User: The surface this antibody Fv covers on its target, a bacterial HEPN domain-containing protein, is mostly helical, with charged residues in adjoining loops.

Target: MSKPELDNLVKIKKLKDEPPSRSEYDGMLSAAKTRLRDAQNEDLDSDSQFDLAYGAAHRLAAATLRREGYRSEDRITVFQTLVHTVGTDKADIQIFIRAHNERNLAEYEGRTEIDGELLAEVIRCTKTLEANVAKLAPPPEKEKS

Starting design: VH: QVQLQESGPGLVKPSETLSLTCTVSGFSLSKSAVHWVRQAPGKGLEWLGVISHEGGTEYNTPFTSRLTISVDTSKNQFSLKLSSVTAADTAVYYCARHNGQYLDHWGQGTLVTVSS VL: EIVLTQSPDFQSVTPKEKVTITCRASQSGAFVIHWYQQKPDQSPKLLIKHLSMLASGIPSRFSGSGSGTDFTLTINSLEAEDAATYYCQQDALDTLTFGQGTKLEIK

In silico complex, binder last:
Amino acid sequence: MSKPELDNLVKIKKLKDEPPSRSEYDGMLSAAKTRLRDAQNEDLDSDSQFDLAYGAAHRLAAATLRREGYRSEDRITVFQTLVHTVGTDKADIQIFIRAHNERNLAEYEGRTEIDGELLAEVIRCTKTLEANVAKLAPPPEKEKS
Amino acid sequence: QVQLQESGPGLVKPSETLSLTCTVSGFSLSKSAVHWVRQAPGKGLEWLGVISHEGGTEYNTPFTSRLTISVDTSKNQFSLKLSSVTAADTAVYYCARHNGQYLDHWGQGTLVTVSS
Amino acid sequence: EIVLTQSPDFQSVTPKEKVTITCRASQSGAFVIHWYQQKPDQSPKLLIKHLSMLASGIPSRFSGSGSGTDFTLTINSLEAEDAATYYCQQDALDTLTFGQGTKLEIK
């Protein structure tokens, strides 16, 4: 993990420092797991599966950043930092960025047909991300003063 | 309103140091960073580097040996120094405000000519 | 590392026509494309952020799209005021790079 790279991103205002929280982290992982499981239910329409898969991916990516003590309100930035937090392949990060952009188009236009290949790739990349996040030690439980 | 304005000498001799200032107002320095970008006559945009009010910097790789970007927060000023200039450094120099991954406000630019 | 190559370098265009400008990345990567417009003798102005989101005050005739290594800026009904040079830009958290520019002139 590349703490110096993340600290530099704080210095140039691409990230913010924020102490990690074990309960927040555990909640983000639990929510992602549920969403990823449900995204794989082929009885749902592809739009619902896509929303669930994207939501799981974003929560996993944000959780790894929060685990390191950082935050960003820019979801693209959150996905990009996966190279420094988990070592996610840039090709997978590109899939998450495409998913984010497709989600934004759906919001603005009200209807967008989801490319079935993109949905499958988002699910695949998110399962890989979940497995890699599971290998990380969670942040320590913090005693409140 | 967000404002950025570049200033400095318009003419610099070869081998000397180019020195510019960007004066900013109308936004929170604690939430933003300032970039320097240049444009040679008739050419495209070239990113030079970024700095925050805390002095954190990142430089474009070709410039790491010649470029220093600094800040004076008491004056709301960001400075650029480029050493050992040549005619290839003749350009309009811009400062611009960082908002995430894009530059949402730009100064008017200042032309610096390196006279042979 | 990542080089953005725009096409065309120059295009003479007719008002009310559709214009498409491309930006190709030398490799795929963990970046997103932004677009800038620079009118003659002016500073660049942010046009489109995050691939497809119009910046404040930008008319809806502009749109952006693409994926992988191939990205496009589209002007659906060109107006005379759109004569400008257009630049794509990426930032993968390491270095910020621009395409070489595409100049549009009115016929």

How do they meet?

Reply: VH and VL share a stretch of the target from Lys11 to Lys14, while VL also covers the helices bearing Ile76, Gln80 and Ile93. Binder residues are marked VH or VL and numbered sequentially along each chain; unmarked residues are the target's. All structures and shifts in binding here come from computation, not measurement.

User: With the starting design as the reference, what does VH Asn99Lys do?

Reply: The candidate ranks lower. Neither side chain at this CDR-H3 position keeps a hold on the target. Elsewhere, VL His50 loses its hydrogen bond to Asp74 and VL Ser67 leaves Arg98, so any effect seems indirect.

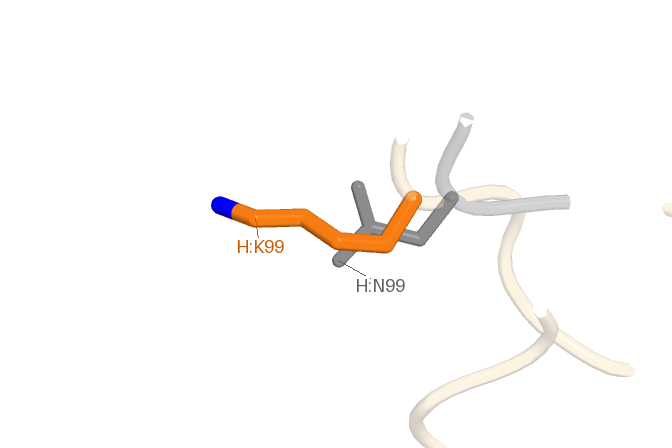
VH Asn99Lys, with no target residue near enough to draw; close-ups show old side chains in gray, new ones in orange and target residues in blue. Here and below, any dashes link polar atoms that lie close in one sampled model; the text goes by what most predictions agree on, which may be fewer bonds.

User: What about VL Gly29Asp, Phe31His and Leu93Phe together?

Reply: They rank far worse. In the reference, VL Leu93 nestles against Leu9, Gln80 and Thr81, while the two CDR-L1 residues only graze the target. Phenylalanine may fit the leucine's niche poorly, but the candidate cannot be placed reliably, so the cause stays open.

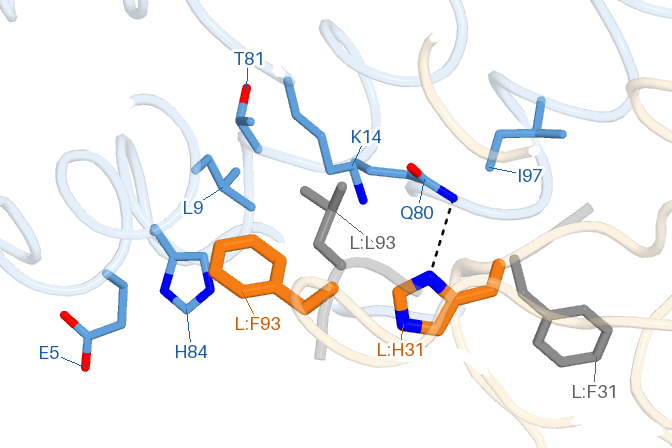
VL Leu93Phe and Phe31His, with target residues including Leu9, Gln80, Thr81 and Ile97.

User: And VL Ala30Pro?

Reply: It ranks about level, and the reference stays. Like alanine, proline in this CDR-L1 position rests against Lys90 and Ile93 and hydrogen-bonds to Gln80 through its backbone. Contacts elsewhere lapse, including VL Val32 with Ile97, at no evident net cost.

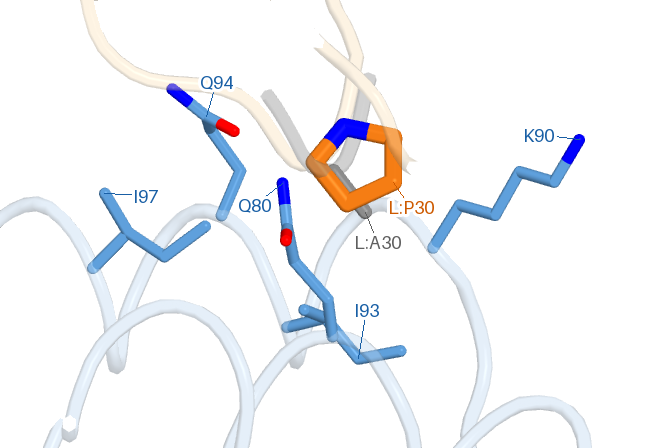
VL Ala30Pro beside target Gln80, Lys90 and Ile93.

User: What comes of VH Ser32Gly with VL Val32Leu and Asp91Leu?

Reply: The candidate is predicted to bind far worse. In the reference, VL Asp91 forms a salt bridge with Lys14, VL Val32 rests against Ile76 and Ile97, and VH Ser32 just grazes Lys13. Leucine cannot supply the acid's charge and may be too large in the valine's place. With no reliable model of the complex, neither explanation can be singled out.

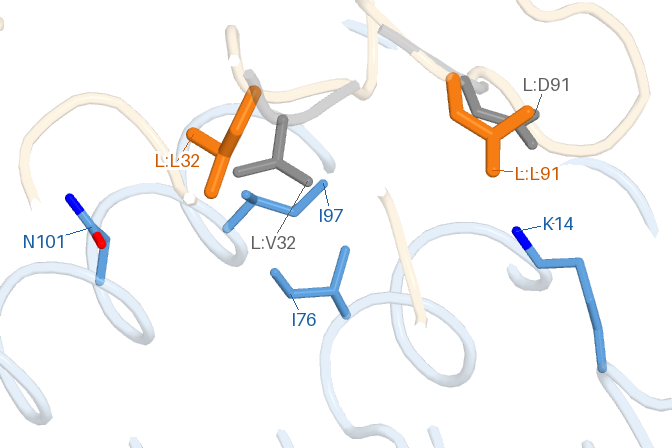
VL Val32Leu and Asp91Leu with target Lys14, Ile76, Ile97 and Asn101.

User: How does VH Ser32Tyr fare with VL Ala30Pro, Asp91Glu and Thr95Ser?

Reply: This candidate is predicted to bind better and becomes the reference. In CDR-L3, VL Glu91 keeps the aspartate's salt bridge to Lys14 and backbone bond to Gln80, and its longer side chain also lies against Lys14. VL Pro30 retains the alanine's contacts, VH Tyr32 gives up a faint touch on Lys13, and VL position 95 remains unengaged.

New hydrogen bonds join VH Gln101 to Asp74, the VL Phe31 backbone to Gln94 and the VL Ala92 backbone to Lys14, although VH Glu54 loses its salt bridge to Lys13. Glutamate's reach may help, but this candidate cannot separate the four substitutions.

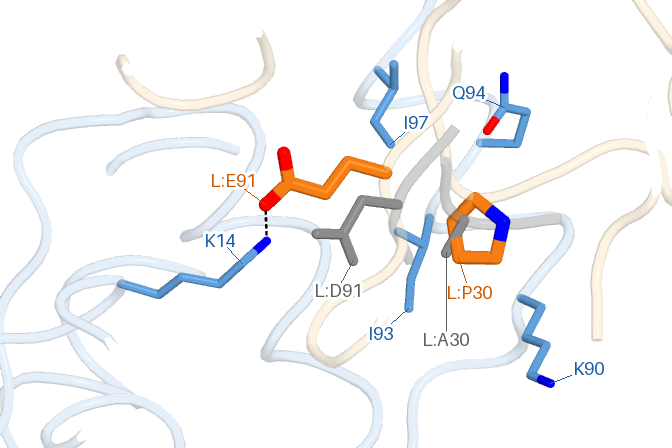
VL Ala30Pro and Asp91Glu with target Lys14, Lys90, Ile93 and Gln94.

User: What does VL Ser52Thr do?

Reply: The ranking is essentially unchanged, so serine stays. This CDR-L2 residue skims Leu105 and Glu109, and threonine skims only Leu105. The added methyl group probably matters little at the rim.

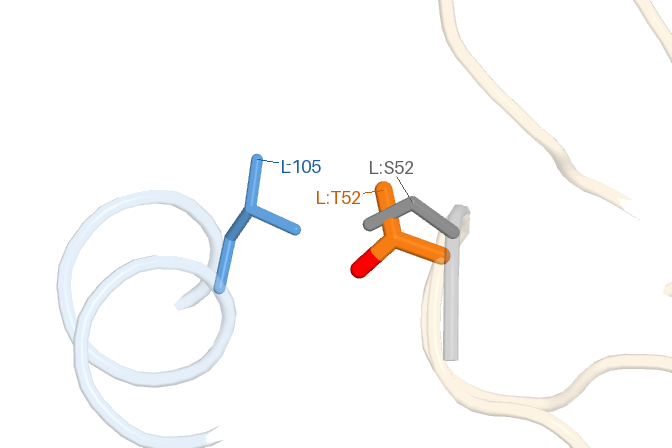
VL Ser52Thr near target Leu105.

User: And VH Gly56Leu?

Reply: Predicted binding is far worse. The CDR-H2 glycine just brushes Lys11 and Ile12, whereas leucine settles against Lys11. VH His53 and VH Glu54 gain polar contacts with Lys13, while VH Gln101 comes off Ile76. These contacts do not explain so large a drop; the loop may need glycine's backbone freedom.

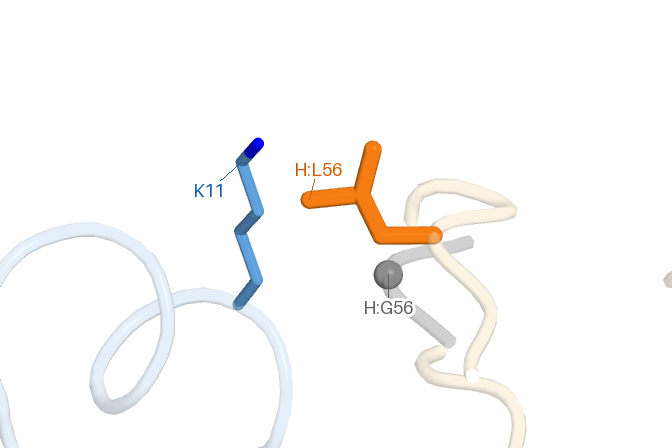
VH Gly56Leu beside target Lys11.

User: What about VH Val50Tyr, Ser52Asp and Glu54Trp with VL Ala92Glu?

Reply: That combination ranks much lower, and its placement is uncertain. In the reference, VH Val50 lies against Ile12, and VH Ser52 fits beside Ile12 and Lys13 while bonding to the Lys11 backbone. The VL Ala92 backbone holds Lys14, and VH Glu54 has no lasting partner. Larger or charged groups may crowd this close fit, though no single substitution can be blamed.

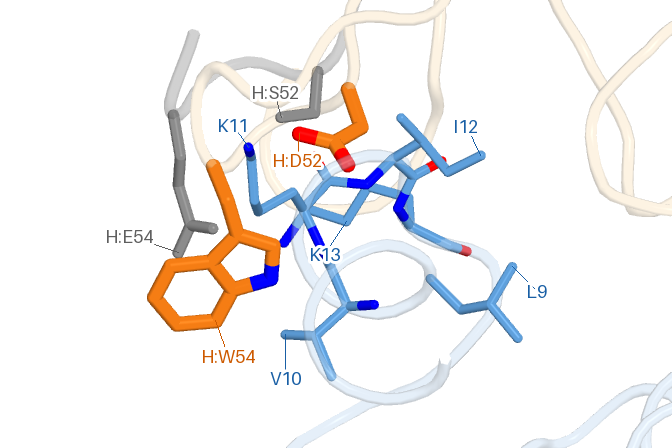
VH Ser52Asp and Glu54Trp, overlaid on the earlier design's pose, with target Lys11, Ile12 and Lys13.

User: How do VL Pro30Val, Val32Thr, Glu91Asp and Ala92Leu do?

Reply: They are predicted to bind far worse, with no dependable structure to inspect. The first two alter residues lying on Lys90, Ile93 and Ile76, and the others alter residues holding Lys14. A polar threonine beside Ile76 and a shorter acid beside Lys14 could both contribute.

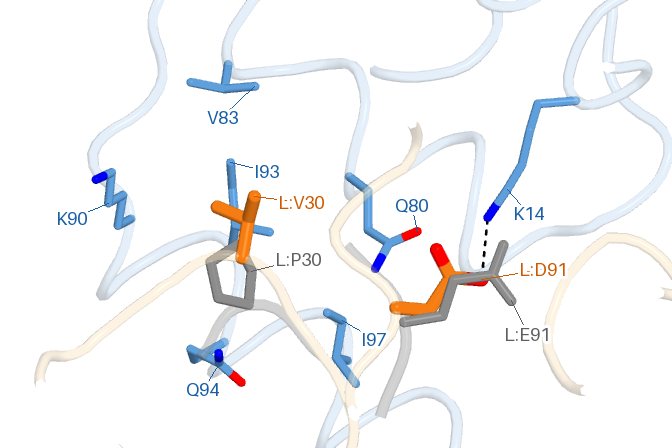
VL Pro30Val and Glu91Asp with target Lys14, Gln80, Lys90 and Ile93.

User: And VH Ser30Asn and Ser52Met with VL Ala92Val?

Reply: The candidate ranks far lower. VH Ser30 and VL Ala92 use their backbones to bond to Lys13 and Lys14 respectively, and VH Ser52 sits close against Ile12 and Lys13. Every replacement is larger, which suggests crowding, but the modelled complex is too uncertain to show it.

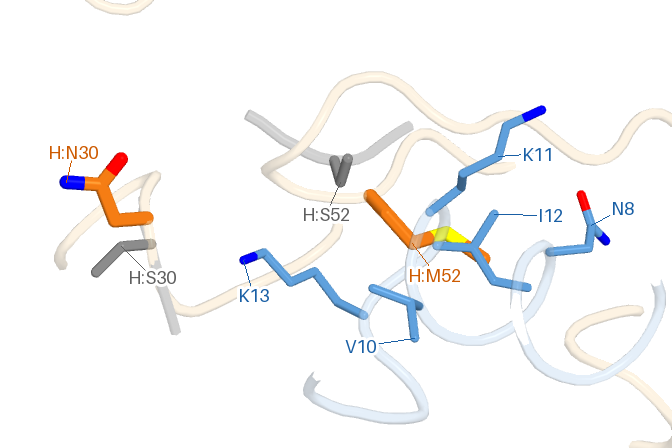
VH Ser52Met and Ser30Asn, overlaid on the earlier design's pose, with target Lys11, Ile12 and Lys13.

User: What happens with VH Thr57Val, Asn99Lys and Gly100Ser?

Reply: This set ranks higher, and all three enter the reference. In CDR-H3, VH Gly100 only grazes Asp74 and Thr77, whereas serine hydrogen-bonds to Asp74, a natural partner for a hydroxyl. VH position 57 still brushes Ile12, and VH position 99 remains unengaged. The VL Leu93 backbone gains a bond to Lys14, while VH Gln101 releases Gln80 and VL Met53 leaves Tyr108. Serine is the likeliest contributor, though it is not isolated here.

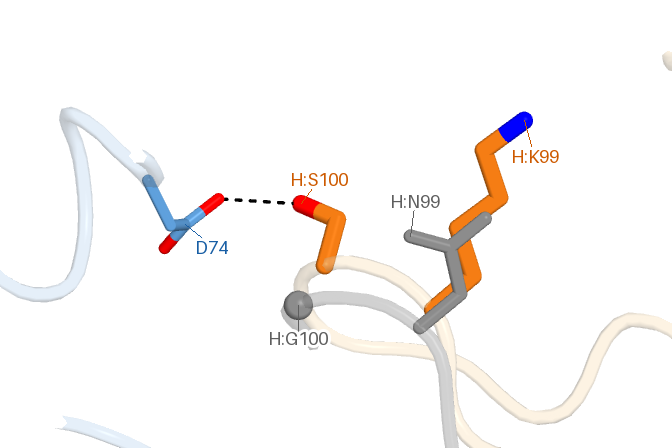
VH Gly100Ser and Asn99Lys with target Asp74.

User: What about VH His53Gln with VL Pro30Gln and Glu91Tyr?

Reply: Binding is predicted to be much worse. VL Tyr91 still lies against Lys14 but has no charge for the salt bridge. VH Gln53 loses the histidine's contact with Lys13, and VL Gln30 trades packing against Lys90 for Gln80. VH Glu54 regains its bridge to Lys13, yet the lost charge pair at Lys14 may matter more.

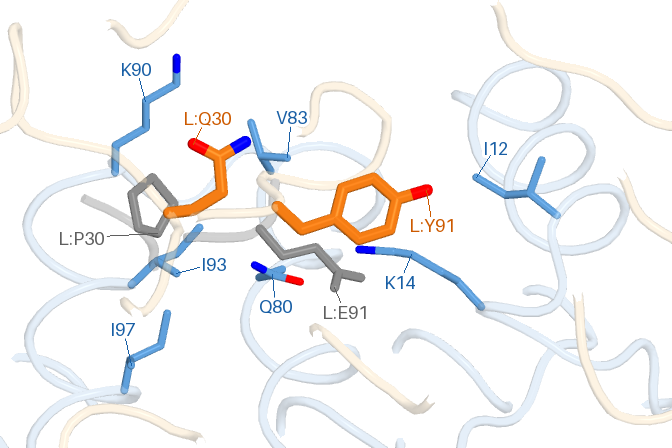
VL Pro30Gln and Glu91Tyr with target Lys14, Gln80, Lys90 and Ile93.

User: And VH Ser30Ile and Val50Trp with VL Ala92Lys and Asp94Glu?

Reply: These rank far worse and yield no trustworthy arrangement. The original VH residues contact Lys13 and Ile12, while VL Ala92 bonds to Lys14 and VL Asp94 lightly touches it. Tryptophan may be too bulky beside Ile12, and the new lysine may repel Lys14.

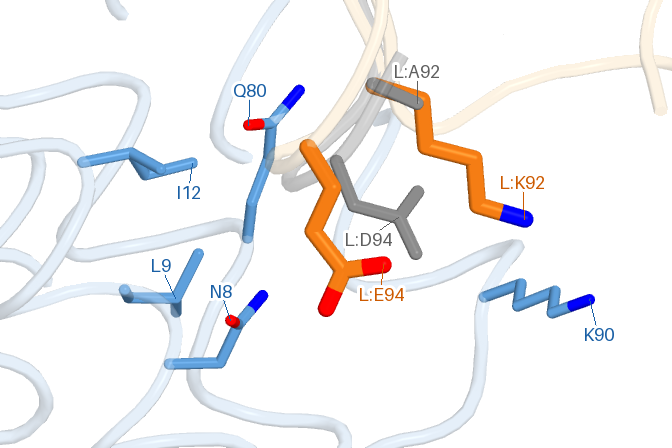
VL Asp94Glu and Ala92Lys with target Asn8, Leu9, Ile12, Gln80 and Lys90.

User: How does VH Tyr32Phe do with VL Pro30Glu and Leu51Tyr?

Reply: It ranks lower. VH position 32 stays out of steady contact. VL Glu30 keeps the Gln80 backbone bond and lies against Gln80, Val83 and Ile93, but leaves Lys90. VL Tyr51 reaches Ile97 and Arg98, where leucine merely skims Asn101. VL Phe31 loses its bond to Gln94 and VL Glu91 its packing against Lys14, so the added contacts may come at the expense of the existing fit.

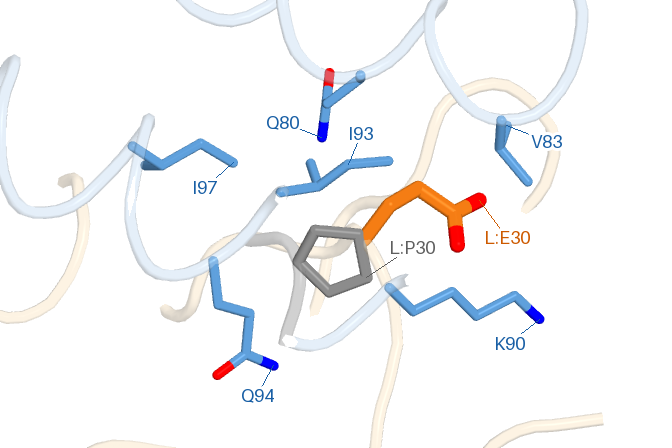
VL Pro30Glu with target Gln80, Val83, Lys90 and Ile93.

User: What does VH Ser100Gly do alone?

Reply: It is predicted to bind worse. The hydrogen bond to Asp74 dwindles to a faint touch with no other contact changing, which supports a real contribution from the serine hydroxyl.

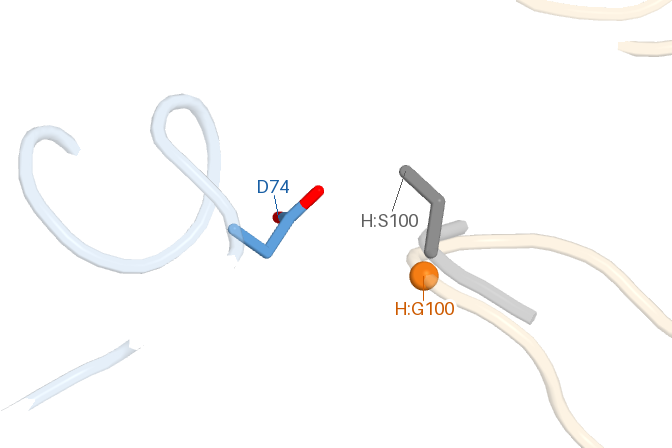
VH Ser100Gly beside target Asp74.

User: And VL Glu91Asp alone?

Reply: This candidate ranks far lower. Aspartate keeps the Lys14 salt bridge and Gln80 backbone bond but no longer lies along Lys14. Despite some gains elsewhere, VL Ala92 loses its bond to Lys14, and packing against Ile12 and Ile76 thins. Side-chain length therefore appears to matter even when charge is preserved.

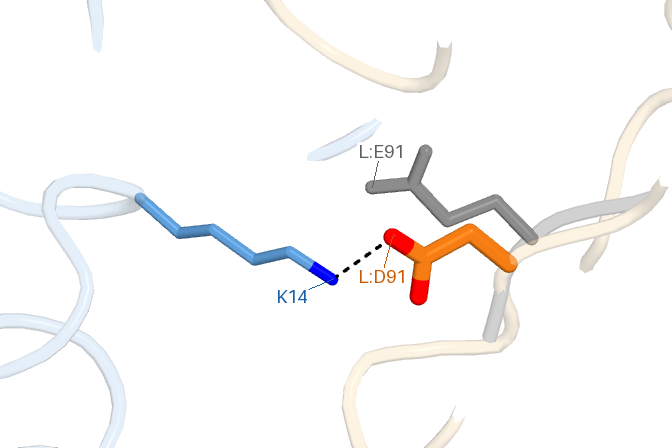
VL Glu91Asp beside target Lys14.

User: What about VH Ser52Gly?

Reply: It ranks better and becomes the reference. Glycine gives up the serine's bond to the Lys11 backbone and only brushes Lys11, Ile12 and Lys13. In exchange, VH Ala33 rests against Lys13, VH His53 hydrogen-bonds to it, and VH Glu58 meets Ile12. Removing the side chain plausibly lets its neighbours settle closer.

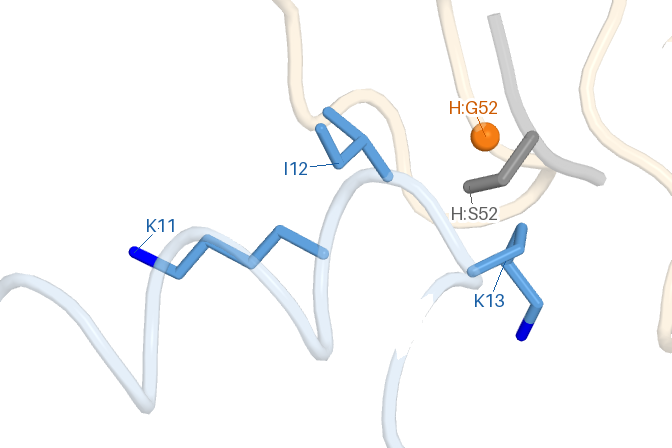
VH Ser52Gly with target Lys11, Ile12 and Lys13.

User: Which design is best overall, and what does this target want?

Reply: The current reference is best, and is predicted to bind far better than the start. It carries VH Ser32Tyr, Ser52Gly, Thr57Val, Asn99Lys and Gly100Ser, with VL Ala30Pro, Asp91Glu and Thr95Ser.

Final design: VH: QVQLQESGPGLVKPSETLSLTCTVSGFSLSKYAVHWVRQAPGKGLEWLGVIGHEGGVEYNTPFTSRLTISVDTSKNQFSLKLSSVTAADTAVYYCARHKSQYLDHWGQGTLVTVSS VL: EIVLTQSPDFQSVTPKEKVTITCRASQSGPFVIHWYQQKPDQSPKLLIKHLSMLASGIPSRFSGSGSGTDFTLTINSLEAEDAATYYCQQEALDSLTFGQGTKLEIK

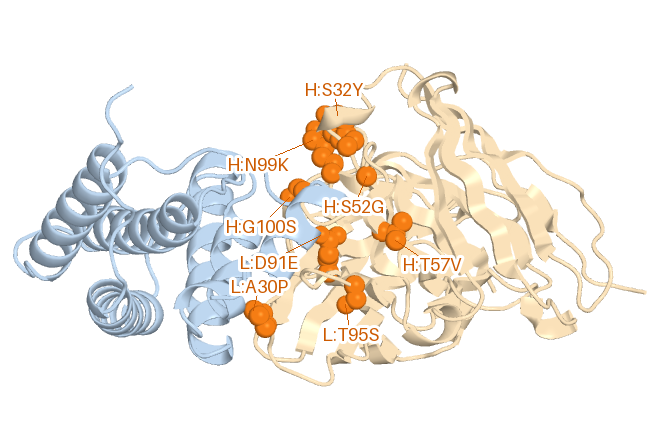
The final complex, with the target pale blue, the binder pale orange and side chains that differ from the start as orange spheres.

The predictions favor a close fit around Ile12, Lys13 and Lys14. That means glutamate at VL 91 for both charge and reach, backbone bonds from VH Ser30, VL Ala92 and VL Leu93, and glycine at VH 52 to leave room. Asp74 suits neutral hydrogen-bond donors, supplied by VH Ser100 and VH Gln101. Modest nonpolar side chains cover the helices: VH Val50 on Ile12, VL Val32 on Ile76, VL Leu93 on Leu9, and proline or alanine at VL 30 on Ile93.

They disfavor shortening VL Glu91, removing the VH Ser100 hydroxyl and putting leucine at VH 56. Larger residues at VH 50, VH 52 and VL 92, or uncharged ones at VL 91, also look risky, though that evidence comes only from combined substitutions.